Editing an antibody Fv against a HicB-like antitoxin

The starting design is an antibody Fv that sits across a strand-and-loop patch and a neighbouring helix of its target, a HicB-like antitoxin domain-containing protein from Pseudomonadota. The structures and binding effects described here all come from computation, and none has been measured.

Target: MRYAIVIERAGNNFSGYVPDLPGCVATGATVEETETELLSAIQFHLEGLREDGVAAPAAESIVEYVFVPAQPCAPGDAPQAARP

Starting design: VH: QVQLQESGPGLVKPSETLSLTCTVSGGSISNGIIYWGWIRQPPGKGLEWIGSIDFNGKTYYNPSLKSRVTISVDTSKNQFSLKMNSMTAADTAVYYCARLSPLIGPDGKHYASFYFDYWGQGTLVTVSS VL: QSALTQPPSVSGAPGQRVAISCTGSSAYISPRTAVHWYQQLPRTAPKLLIYGNSERPSGVPDRFSGSQSGTSASLVITGLQPEDEADYFCQSYGYRNNVFVFGTGTKVTVL

Modelled complex:
């Protein structure tokens, strides 16, 4: 089972959440720490649902990165190639 | 330093739709771990959660009100809104908007919990013919 | 009836200790959930008083304390003062169905 996660900068640290698991969040000093804490939070959340006989929510969210081309500054500027 | 302020009409006729807006200042509504909620309190009575919304527009409603409630968010205006259809005298109450912050507890306990850390001043909505 | 039940009222003289219970089902009060508390002074909005069972926000005096055990939570006010006369509400979150519930409320009277 794979759940999408989102990690955001939050002032001097990071916070993370799980779009398909409301209230399942974590923080950390680094992205890696936040991901580790978020995995632990997901496992705890799913265990709670299992203990109560509640089906885990489907992992339906898809998070994608899209390339947004650089805006040309003036006529004649060549656009740079996109790299996702 | 986050501040919330309700705005909208104080008087609504029976069967009409209530429309309230909450304006958030001193902080951004675009935060993935924060929810935004509406709560009401009939005069002399307790607090009732109406519903909540995240900045992506995903909503959660009190099951007893779900059929007539719509909550929406406008991140460009830093606002969220409540619409409640088919108002009756029983809906007369002070309406609050509030921020819901998740309780961040690691692997041990309580990590799937929220509390209302900032509240608006509240606005009285009277339903009267 | 309500998901979280509180006594309707409690009273005490200045300087005394009062306790407010909040009881519910394991869906709302359990080792996996937390109870939060709000103070509502007359004619004002509720204000967060305790979160995460026992944590005090900045500016809340240490005479307010909270705890949770089993399917019950408790708010304790020691050294009761006249300005503590208010309504107090507990609150929890049901992670099974993503609902927020408030307790029935307790009026604290200072004699």

Numbering runs sequentially along each chain, without an antibody scheme. The heavy chain covers the strands and loop: its I33 lies against target S15, Y17 and V25, its P102 and I104 against V25, its Y60 against P22 and its F114 against G23. The light chain takes the helix, with its R32 reaching target F44, E47, G48 and E51, and its Y95 and R96 gathered around L49 and D52.

The first step is heavy-chain P102V with light-chain N98Y, and what follows for predicted binding is a large impairment. The CDR-H3 proline rested against target V25 and the CDR-L3 asparagine against P22, but the variant cannot be placed reliably. Lost loop rigidity or added bulk could be responsible, and the pair cannot be separated.

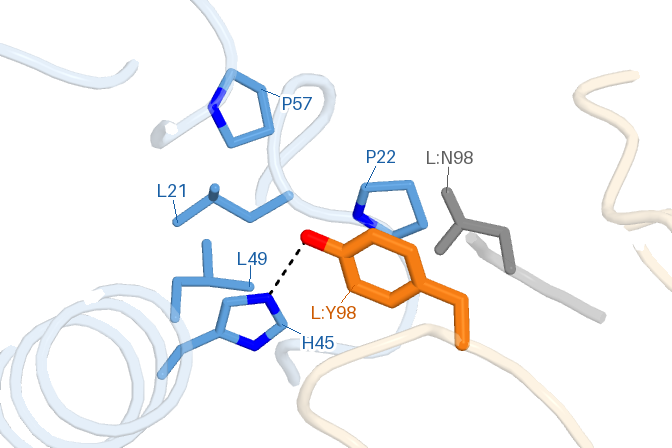
Light-chain N98Y near target P22, H45 and L49, with the old side chain in gray, the new one in orange and target residues in blue. Only one of the repeated predictions is pictured each time, with dashes for its possible hydrogen bonds; the description keeps to bonds found in a majority of the models.

The light-chain Y93E variant loses a great deal of predicted affinity. This CDR-L3 tyrosine only grazes target P22, yet with glutamate the pose becomes uncertain. So small a contact explains little; perhaps the ring supports the loop itself.

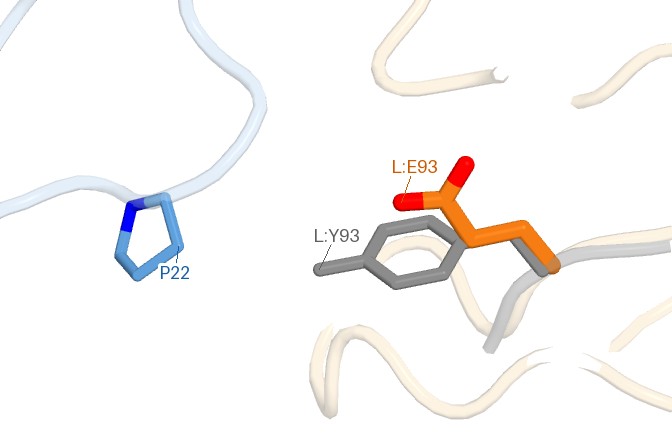
Light-chain Y93E beside target P22.

Where light-chain R32I is made, modelled affinity slips. The CDR-L1 arginine hydrogen-bonds to the backbone of target F44, lies along F44, E47 and G48, and forms a salt bridge with E51. Isoleucine can supply neither polar interaction, which probably explains why no dependable pose emerges.

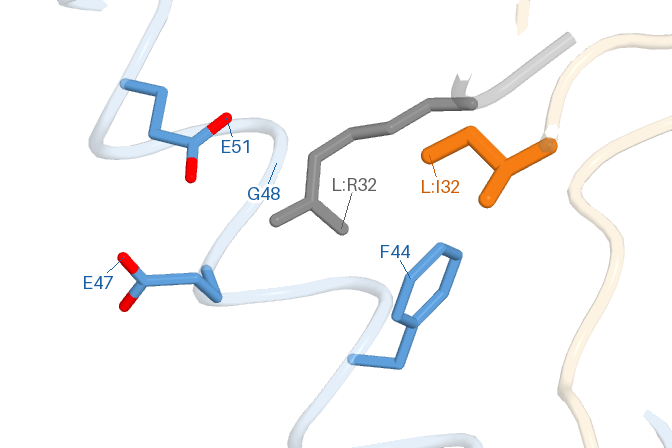
Light-chain R32I, laid onto the earlier design's pose, with target F44, E47, G48 and E51.

Heavy-chain A112S leaves the predicted hold on the target tighter than the starting design's. The CDR-H3 alanine just brushed target G23 and H45, whereas serine hydrogen-bonds to H45, and heavy-chain H110 now settles against target S40. A hydroxyl seems to suit this spot, adding a polar contact with little bulk. This becomes the current lead.

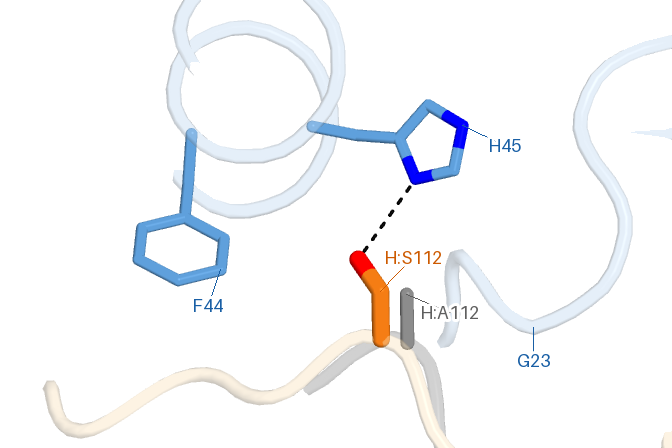
Heavy-chain A112S with target G23, F44 and H45.

The heavy-chain P106E edit seems to do nothing to computed binding. Neither residue at this CDR-H3 position keeps in contact with the target, so the charge has no evident partner. The current lead stays.

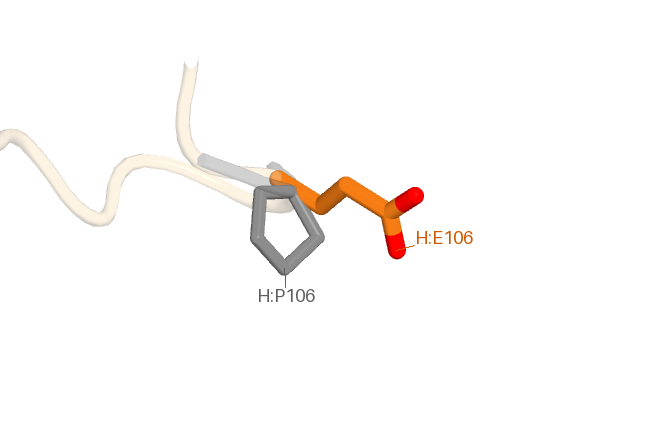
Heavy-chain P106E, with no target residue close enough to draw.

With heavy-chain S30E/F114L, the binder is predicted to bind about as tightly as the current lead. In CDR-H1, a faint contact with target E8 disappears. In CDR-H3, leucine covers target P22 and G23 as phenylalanine did, suggesting that an aliphatic side chain can do this job. Neither edit is kept.

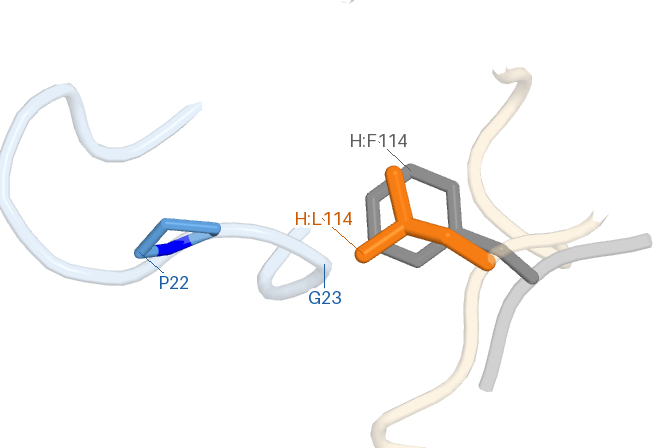
Heavy-chain F114L against target P22 and G23.

Next the binder is changed by heavy-chain F55I, with no net effect on predicted binding. Both hydrophobic side chains at this CDR-H2 position only skim target Y17. Heavy-chain I33 regains its contact with target S15, to no apparent benefit, and the edit is dropped.

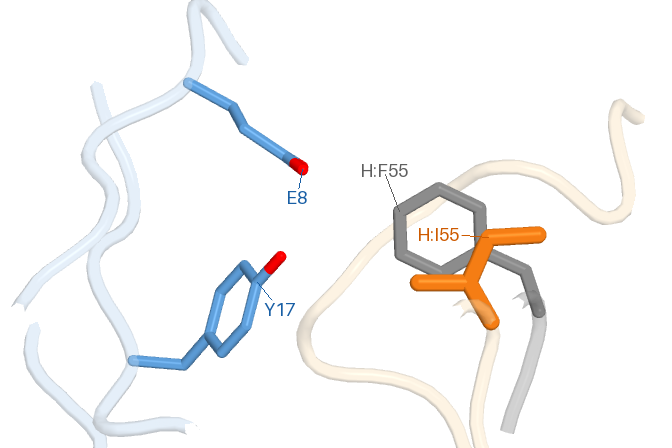
Heavy-chain F55I near target E8 and Y17.

The variant with heavy-chain S112Y and light-chain Y95N loses much of its computed affinity. The new tyrosine trades serine's bond to target H45 for backbone hydrogen bonds to H45, G48 and L49, and rests against H45 and G48. Meanwhile, asparagine gives up the light-chain tyrosine's cover of those same residues and its hydrogen bond to D52, keeping only a light touch on L49 and D52. Heavy-chain H110 also leaves target S40 and F44. The new bonds apparently cannot offset the losses, though neither edit can be blamed alone.

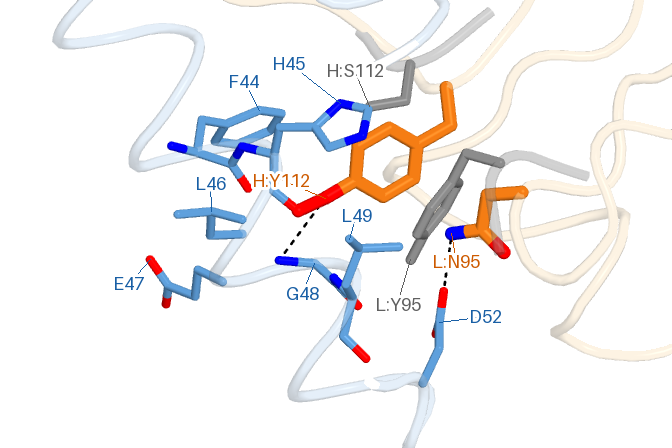
Heavy-chain S112Y and light-chain Y95N along the target helix, including H45, G48, L49 and D52.

Where heavy-chain F114S is made, predicted affinity falls steeply. Phenylalanine covered target P22 and G23, and with serine there is no trustworthy pose. Since leucine was tolerated in the earlier pair, the likely requirement is hydrophobic bulk, which a small polar residue lacks.

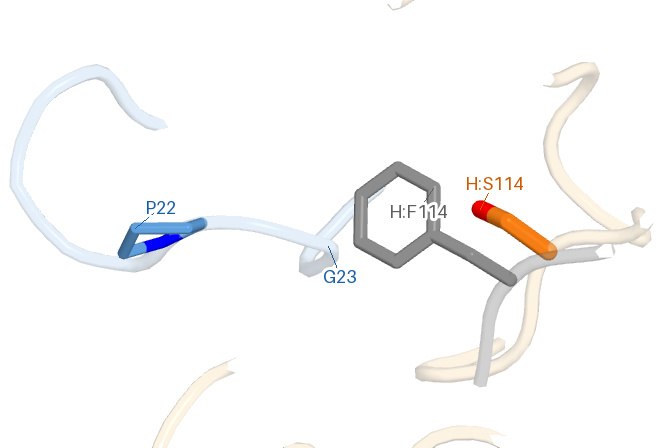
Heavy-chain F114S with target P22 and G23.

Heavy-chain I33P/P106E leaves the modelled hold tighter than the current lead's. In CDR-H1, proline keeps isoleucine's contact with target Y17 but lets go of V25, while E106 still has no lasting contact. P106E alone was neutral on this same background, which points to I33P or the combination. The contacts do not explain the gain, though proline may steady the loop. Both edits go forward.

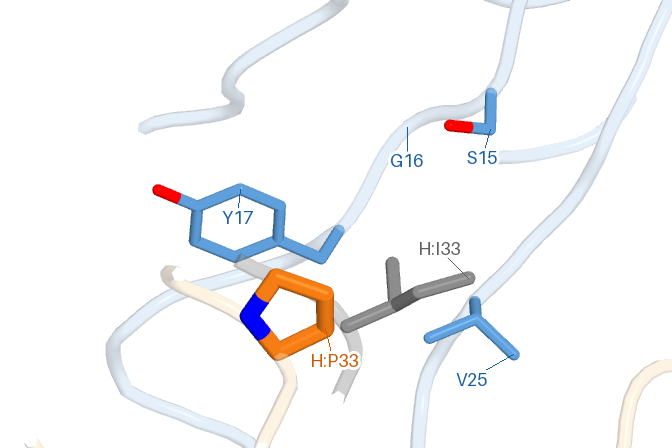
Heavy-chain I33P beside target S15, Y17 and V25.

The heavy-chain H110M edit seems to hurt predicted binding. This CDR-H3 histidine hydrogen-bonds to target S40 and lies against S40, A41 and F44. Methionine keeps touching S40 and F44 but loses the hydrogen bond and A41, so this part of the helix probably favors a polar ring over a flexible nonpolar chain.

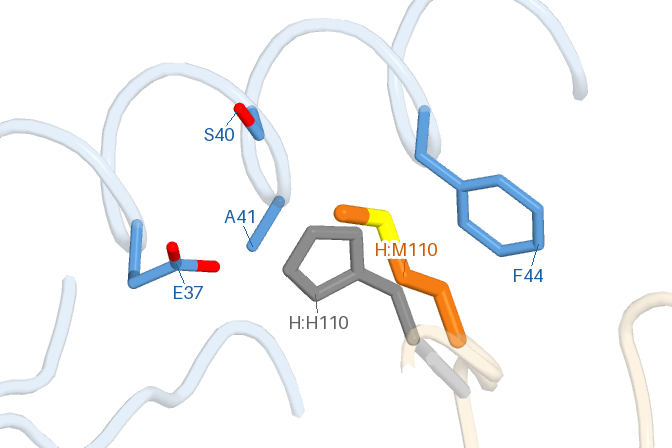
Heavy-chain H110M with target E37, S40, A41 and F44.

With light-chain N98Q, the binder is predicted to bind less tightly. Asparagine by now only grazes target P22, and glutamine does the same. The contacts leave the cost of the longer amide unexplained.

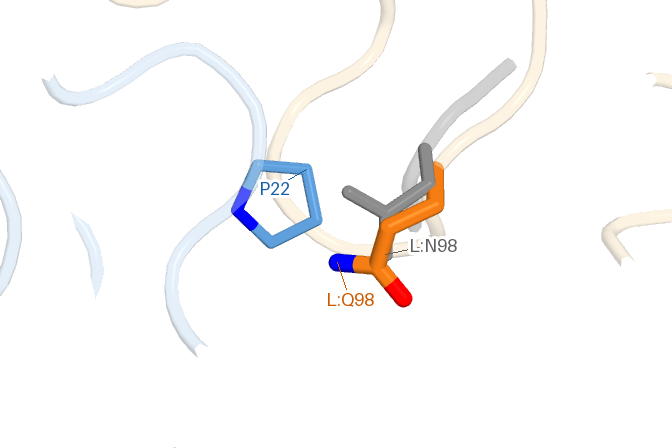
Light-chain N98Q near target P22.

The binder is then changed by light-chain Y95H, and a large impairment of predicted binding follows. Tyrosine lies over target H45, G48 and L49, while the histidine variant has no reliable placement. Glycine leaves a flat patch on a helix that a broad ring can cover. Histidine is smaller and more polar, as was the asparagine tried earlier, and presumably covers it poorly.

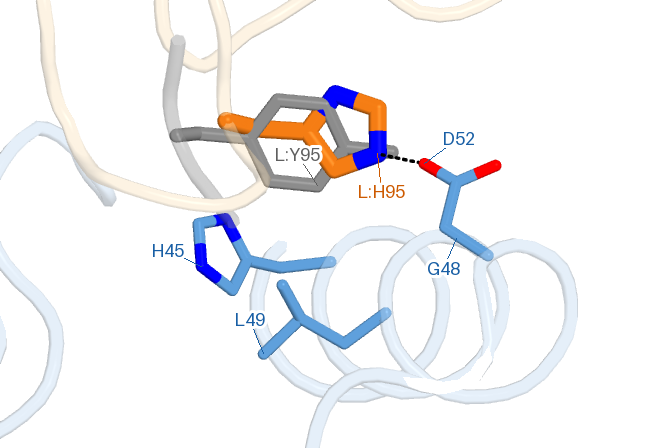
Light-chain Y95H with target H45, G48, L49 and D52.

The heavy-chain F116I variant gains predicted affinity. Neither side chain at this CDR-H3 position has a persistent target contact, but heavy-chain P102 now reaches target G23. The effect is presumably indirect, through the way the loop sits. This is the new current lead.

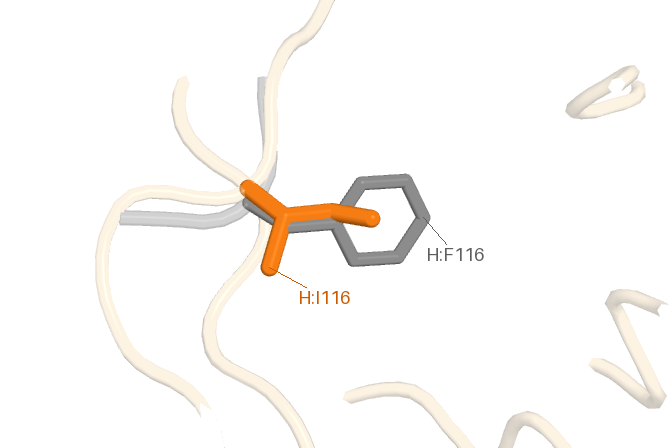
Heavy-chain F116I, with no target residue within drawing range.

Where heavy-chain Y111R is made, computed affinity climbs. Arginine, like tyrosine, only brushes target G23 and F44, and the differences appear elsewhere in CDR-H3. Heavy-chain H110 exchanges its S40 hydrogen bond and F44 contact for a hydrogen bond and close contact with target E37. Heavy-chain S112 meets target G23 as P102 leaves it. This rearrangement may account for the gain, and the edit is kept.

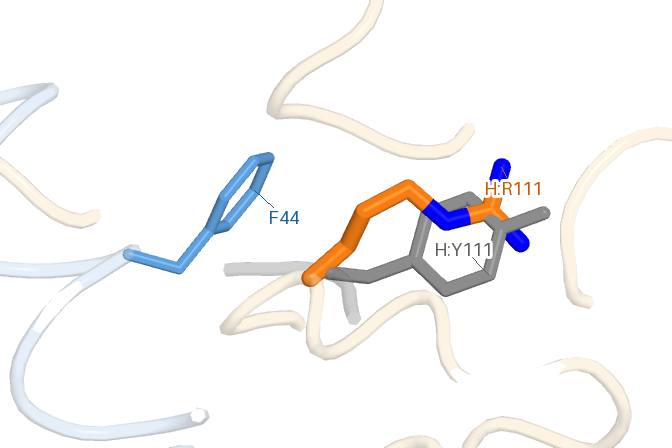
Heavy-chain Y111R near target F44.

Heavy-chain K58H leaves the predicted hold far looser than the current lead's. This CDR-H2 lysine hydrogen-bonded to the backbone of target P19 in the starting design, but by now neither it nor histidine makes a steady contact. Heavy-chain H110 returns from target E37 to S40, and S112 loses G23. That reverses part of the previous rearrangement, though the contacts do not show why a CDR-H2 edit would do so.

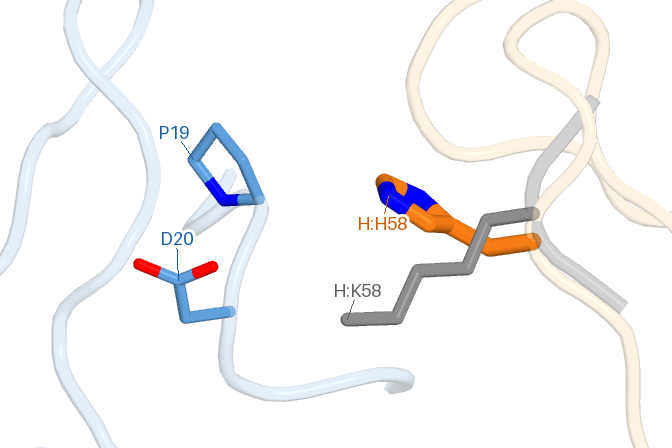
Heavy-chain K58H near target P19 and D20.

The best design overall carries heavy-chain I33P/P106E/Y111R/A112S/F116I with the original light chain. It is predicted to bind far better than the starting design, with a confidently modelled interface.

Final design: VH: QVQLQESGPGLVKPSETLSLTCTVSGGSISNGPIYWGWIRQPPGKGLEWIGSIDFNGKTYYNPSLKSRVTISVDTSKNQFSLKMNSMTAADTAVYYCARLSPLIGEDGKHRSSFYIDYWGQGTLVTVSS VL: QSALTQPPSVSGAPGQRVAISCTGSSAYISPRTAVHWYQQLPRTAPKLLIYGNSERPSGVPDRFSGSQSGTSASLVITGLQPEDEADYFCQSYGYRNNVFVFGTGTKVTVL

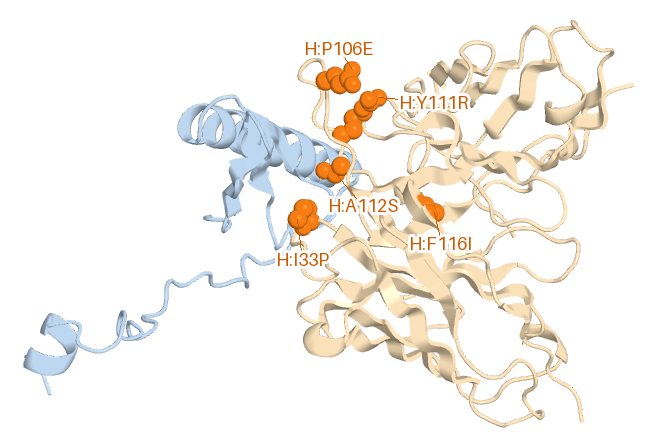
The whole final complex, with the target in pale blue, the binder in pale orange and the side chains that differ from the start as orange spheres.

Along the target's helix, the predictions favor arginine at light-chain 32 for the F44 backbone and acidic E47 and E51, and tyrosine at light-chain 95 over H45, G48 and L49. Light-chain R96 also pairs with D52, although it was never varied. From the heavy chain, the helix favors histidine at 110 near E37 and S40, and a small hydroxyl at 112 for H45.

On the strands and loop, the predictions favor a sizeable hydrophobe at heavy-chain 114 over P22 and G23. The final model also has heavy-chain P33 against Y17, Y35 and Y60 against P22, and P102 and I104 against V25. Heavy-chain R111 and I116 seem to help indirectly.

The predictions argue against nonpolar replacements for light-chain R32 or heavy-chain H110, and against smaller, more polar ones for light-chain Y95 or heavy-chain F114. They also warn against treating a lightly engaged position as free to change, since edits to light-chain Y93, light-chain N98 and heavy-chain K58 all weaken modelled binding.